Q: The target is a Paenibacillus glyoxalase/bleomycin resistance protein/dihydroxybiphenyl dioxygenase.

Target sequence: MSFPNPMDPILGIRFVVSSSNLRESVKFYGETLGLKEVSSGSEFTRYDIGGMNLDIIPGAIKKEKQNQLAISLSDPHLVFEVDPQRYERMKWLLIREDITLLELSDLEGRNKMFFKDPDGNLNAILSG

Starting minibinder: SIVLRTVAEFREEGFKMTRVERREFEGRLYAFIDFENEKGEKVTIINLISPEDFEEVERLFAQ

A: All the structures and outcomes here are computed predictions, and none has been checked by experiment.

Q: Round 1 is I46Q, in the binder's third strand. I46 rests against target I95 and L101 and shares a backbone hydrogen bond with L101. Assume the edit is introduced. Is binding predicted to drop?

A: Yes, it's predicted to drop, so the start remains the parent. The variant has no reliable placement on the target, leaving its contacts unknown. A polar amide probably suits those two nonpolar neighbours poorly.

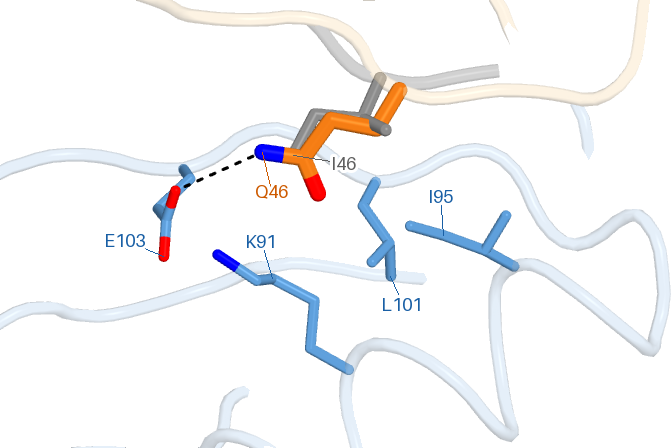
I46Q is shown with the old side chain in gray, the new one in orange, and target K91, I95, L101 and E103 in blue. Each close-up shows one of several predicted models, with close polar atoms joined by dashes; the text counts only contacts that most of the models share.

Q: Round 2 is T44E, in the same strand, where T44 makes a backbone hydrogen bond with target E103. In your opinion, does it push affinity up or down?

A: Down, by prediction, and the parent stays. No dependable bound arrangement emerges. A negative charge may be repelled by target E103, and glutamate also favors strands less than threonine does.

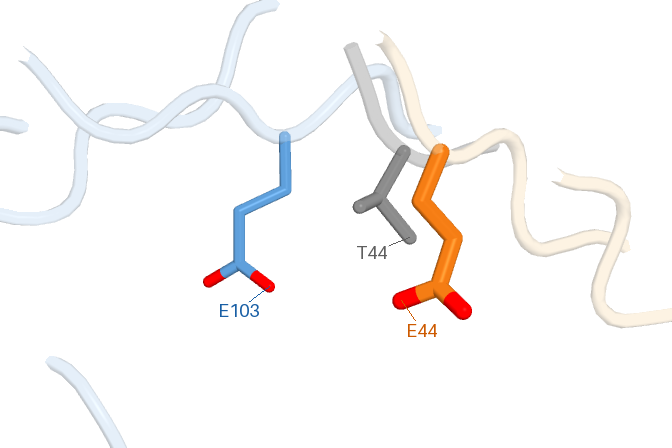
T44E is shown beside target E103.

Q: Round 3 is F10L, in the binder's first helix, where F10 leans on target L102. Would you keep the variant or drop it?

A: Keep it; predicted binding improves, and it becomes the parent. L10 only grazes target A70, so the contacts don't explain the gain. Perhaps a smaller hydrophobic side chain lets the helix settle more comfortably.

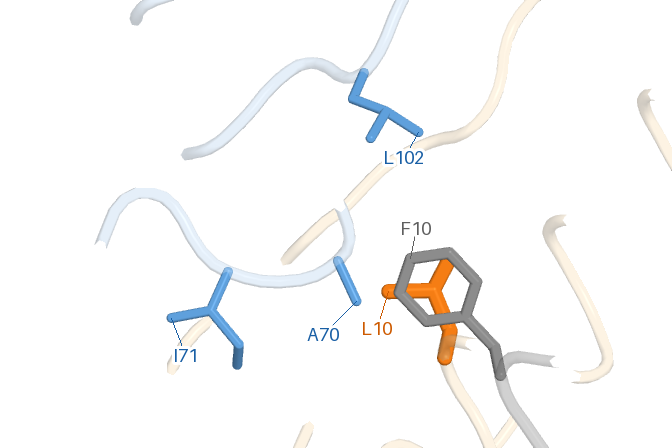
F10L is shown with target A70, I71 and L102.

Q: In round 4, K42 in the binder's third strand lightly touches target E103, L104 and S105. What's the binding outcome of K42F?

A: A predicted reduction, so K42 stays. Phenylalanine brushes the same three residues without gaining firm packing. The edit may expose a greasy ring while removing a helpful positive charge near target E103.

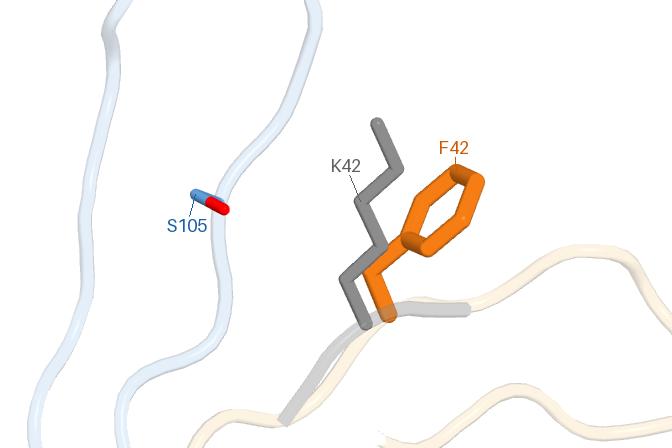
K42F is shown beside target S105.

Q: Round 5 tries I46Q on the F10L parent, where I46 contacts target I95 and bonds to the L101 backbone. Can I order it without worrying about losing binding?

A: No, predicted binding falls sharply, and I46 stays. Again there is no trustworthy bound structure. Glutamine can make the same backbone bond in principle, which suggests that the side chain's nonpolar packing matters.

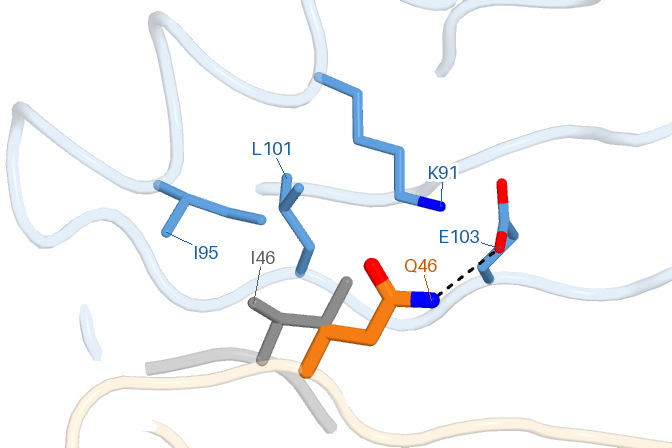
I46Q is shown among target K91, I95, L101 and E103.

Q: Round 6 is F32D, in the binder's second strand. In this parent, F32 just skims target W92. If aspartate goes in, is binding predicted to drop?

A: Yes, steeply, so the parent is unchanged. The binder can't be placed with confidence. So light a contact hardly explains the loss, but the ring may also support the binder's fold, and burying a charge beside tryptophan would be costly.

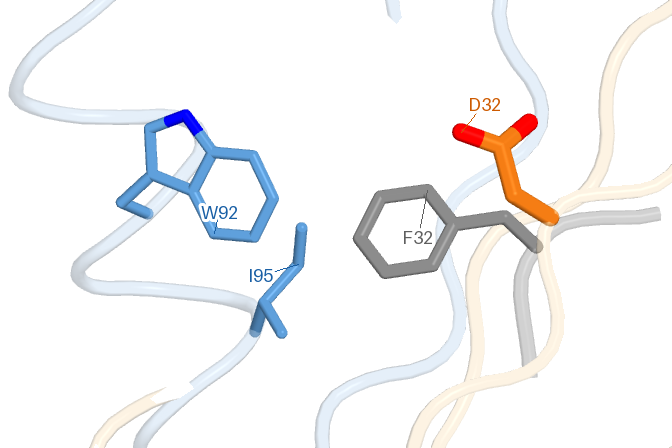
F32D is shown with target W92 and I95.

Q: Round 7 is R5P, in the binder's first helix, where R5 brushes target Q66 and N67. Do you expect affinity to go up or down?

A: Neither direction, the prediction suggests, and the edit isn't carried forward. P5 has no lasting contact with the target. The arginine's contacts probably add little, and proline is often tolerated near the start of a helix.

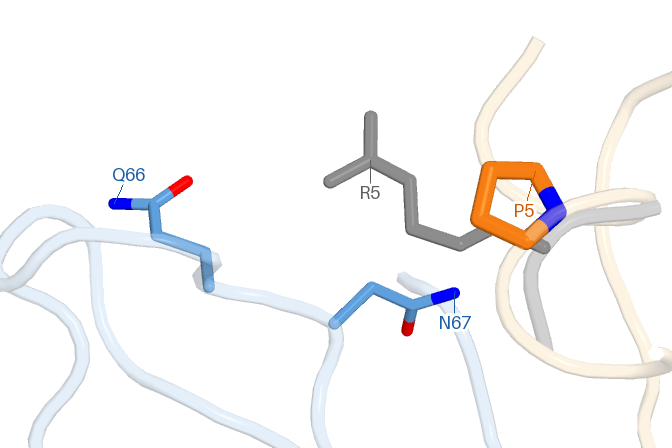
R5P is shown with target Q66 and N67.

Q: Round 8 is I46H, replacing the third-strand isoleucine that meets target I95 and pairs with the L101 backbone. Keep it or drop it?

A: Drop it; predicted binding suffers. H46 retains the backbone bond, lies against target I95 and L101, and adds a hydrogen bond to E103. Elsewhere, binder R5 gains packing with target L69, while binder I45 loses its hold on target L102. The extra bond apparently can't offset a polar ring in a nonpolar spot and the lost packing next door.

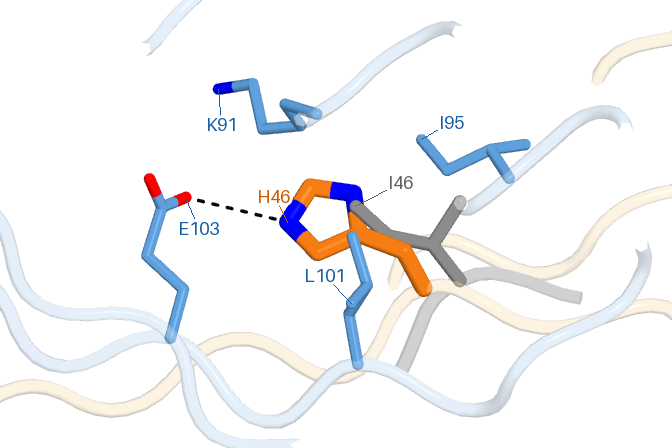
I46H is shown among target K91, I95, L101 and E103.

Q: Round 9 starts from that same isoleucine, with its contacts to target I95 and L101. What does I46V do to binding?

A: It brings a predicted reduction, so I46 stays. How this variant sits is uncertain. Valine is nonpolar and branched like isoleucine but one carbon smaller, so the site seems to need reach as well as hydrophobicity.

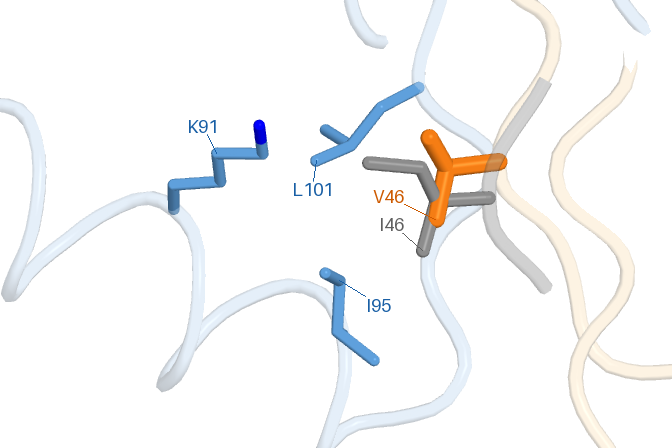
I46V is shown with target K91, I95 and L101.

Q: Round 10 is V43H, in the binder's third strand, where V43 sits against target L104. Can I order it without risking binding?

A: No, binding is expected to drop, and the parent stands. There is no reliable complex to read contacts from. Histidine's polar nitrogens may be a poor match for the target's leucine surface.

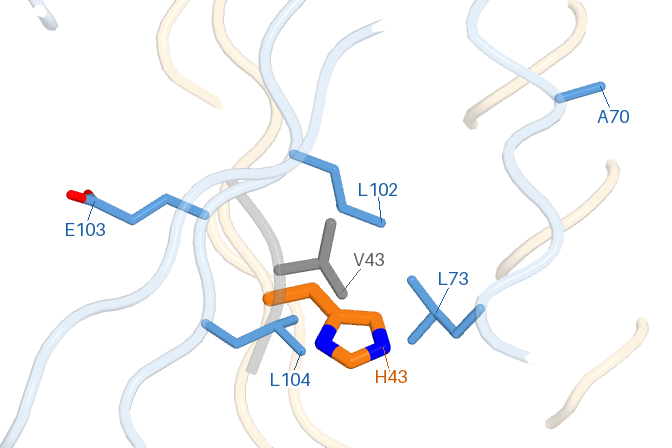
V43H is shown with target A70, L73, L102, E103 and L104.

Q: Round 11 combines E9F and K39Y. Binder E9, in the first helix, grazes target N67 and A70, while binder K39, in a loop, has no consistent target contact. With both introduced, is binding predicted to drop?

A: No, it's predicted to stay level, and neither edit is kept. F9 settles against target A70 and I71, Y39 still finds no steady partner, and binder I2 picks up target Q68. The added packing brings no net benefit, though the two edits' effects can't be separated.

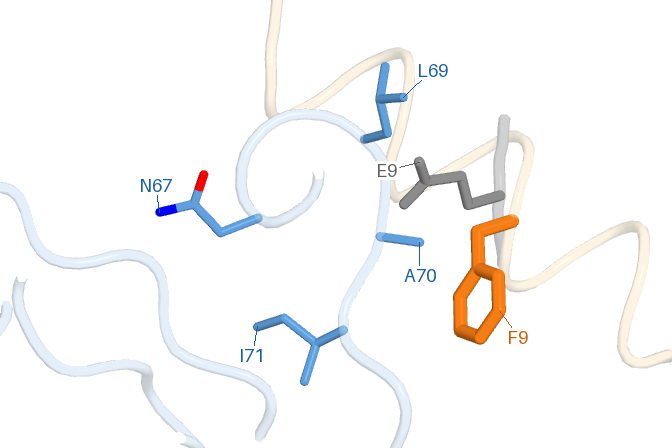
E9F is shown with target N67, L69, A70 and I71.

Q: Round 12 pairs T44N with I46A in the third strand. T44 and I46 make backbone bonds to target E103 and L101, respectively, and I46 also contacts target I95. Which way do you think affinity moves?

A: Far down, by prediction, so both edits are left behind. No convincing bound structure appears. Alanine's short reach fits the earlier losses at position 46, but asparagine may also weaken the strand, so neither takes the blame alone.

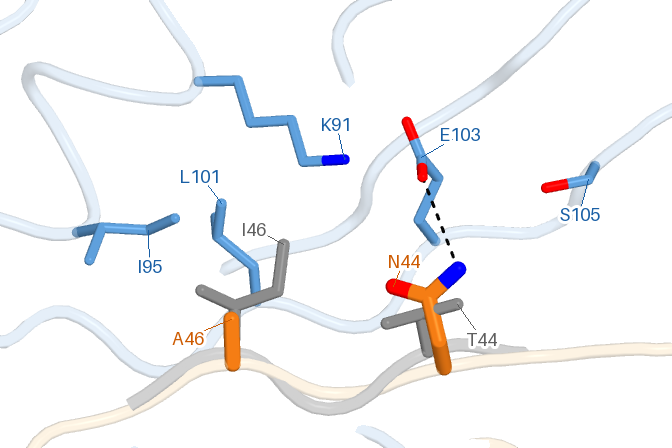
T44N and I46A are shown with target K91, I95, L101, E103 and S105.

Q: Round 13 is E9H with N47F. Binder E9 lightly touches target N67 and A70 from the first helix, and third-strand N47 both contacts and hydrogen-bonds to target T100. Would you keep this one?

A: Either way; predicted binding doesn't shift appreciably, so the parent stays. H9 just reaches target I71, and F47 lies on target T100 without the hydrogen bond. Ring packing may make up for that bond, or the edits may offset each other.

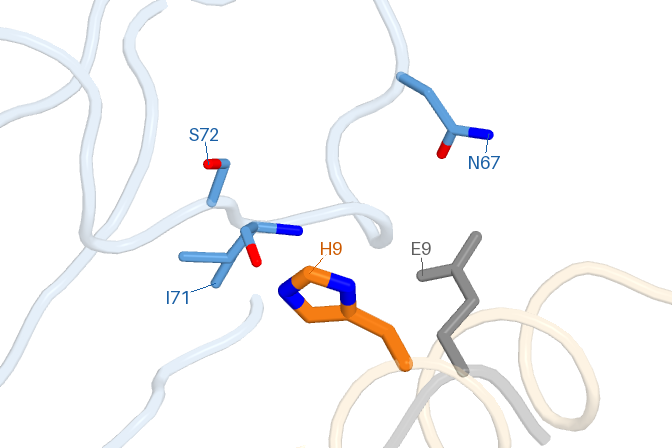
E9H is shown with target N67, I71 and S72.

Q: Round 14 returns to binder V43, resting on target L104. What's the binding outcome of V43Y?

A: No meaningful shift is predicted, and V43 stays. Tyrosine spreads across target L73, L102 and L104, but binder I45 loses its packing with L102, so gain and loss may cancel. Its larger nonpolar face probably suits these leucines better than histidine does.

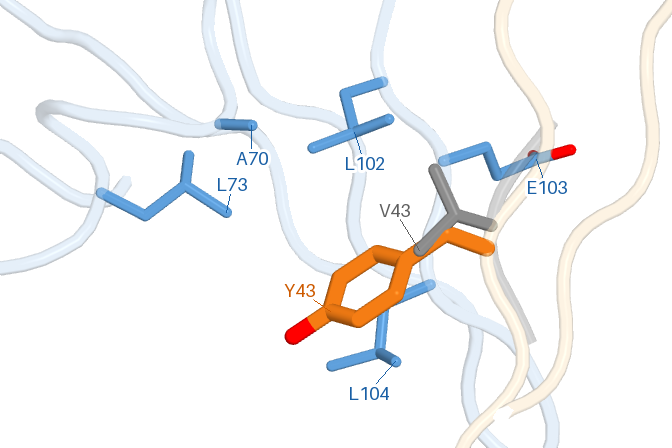
V43Y is shown with target A70, L73, L102, E103 and L104.

Q: Round 15 combines F25L and I45L. Binder F25, in the first strand, contacts target W92, and binder I45, in the third, contacts target L102. Can I order the pair without fear of losing binding?

A: Yes, binding is predicted to improve, and this becomes the parent. L25 still meets target W92, and L45 still meets target L102. With the partners unchanged, a better fit of hydrophobic shapes is plausible, but neither edit can be credited alone.

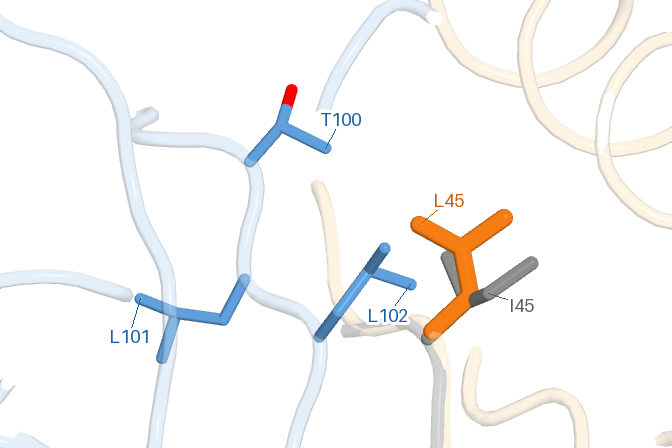
I45L is shown with target T100, L101 and L102.

Q: Round 16 is Y30V, in the binder's second strand, where Y30 presses on target I95. Assume valine goes in. Is binding predicted to drop?

A: No, it's predicted to rise substantially, and the edit is kept. V30 still contacts target I95. Binder L25 now also reaches target I95 and R96, and binder N47 gains a hydrogen bond to target D98, although binder V43 loses its packing with target L104. Removing the bulky ring probably lets neighbouring side chains close in on the target's helix.

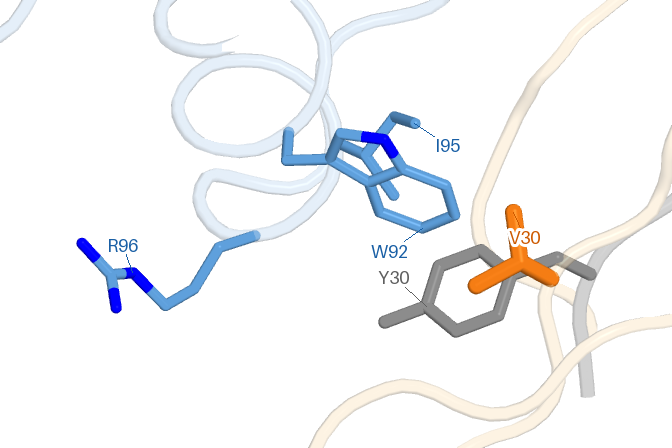
Y30V is shown with target W92, I95 and R96.

Q: Which design ranks best overall?

A: The one carrying F10L, F25L, Y30V and I45L. Its predicted binding is far better than the start's, and its interface is modelled with confidence.

Final sequence: SIVLRTVAELREEGFKMTRVERRELEGRLVAFIDFENEKGEKVTLINLISPEDFEEVERLFAQ

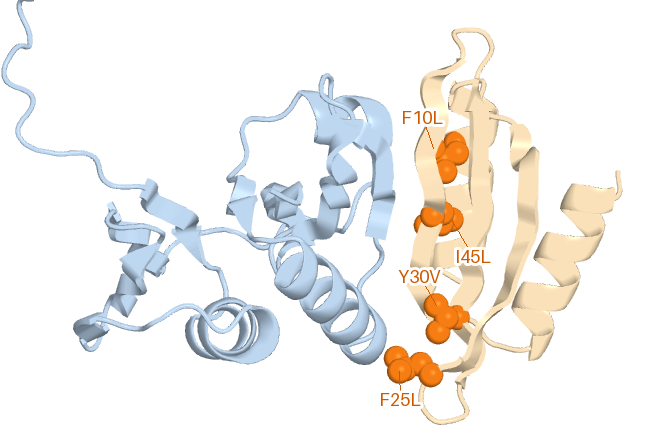
The whole final complex is shown with the target in pale blue, the binder in pale orange, and side chains that differ from the start as orange spheres.

Q: So what does this target want from a binder?

A: The predictions favor a strand paired with the target's own, through backbone bonds from binder T44 and I46 to target E103 and L101. Isoleucine beats every replacement tried at 46, where it meets target I95. Alongside it, nonpolar binder V43 and L45 cover target L102, binder L48 contacts target I95 and D98, and binder N47 hydrogen-bonds to target D98 and T100.

Against the target helix bearing W92, I95 and R96, they favor compact hydrophobic side chains, valine at 30 and possibly leucine at 25, with the F32 ring retained. Around that patch, binder R23 lies on target W92, binder E26 forms a salt bridge with target R96, and binder R28 bonds to that arginine's backbone.

They disfavor polar or shorter side chains at binder position 46, acids at 32 and 44, histidine at 43 and phenylalanine at 42. Added rings bring no predicted gain in these variants, even where they add contacts; a close fit appears to matter more than bulk.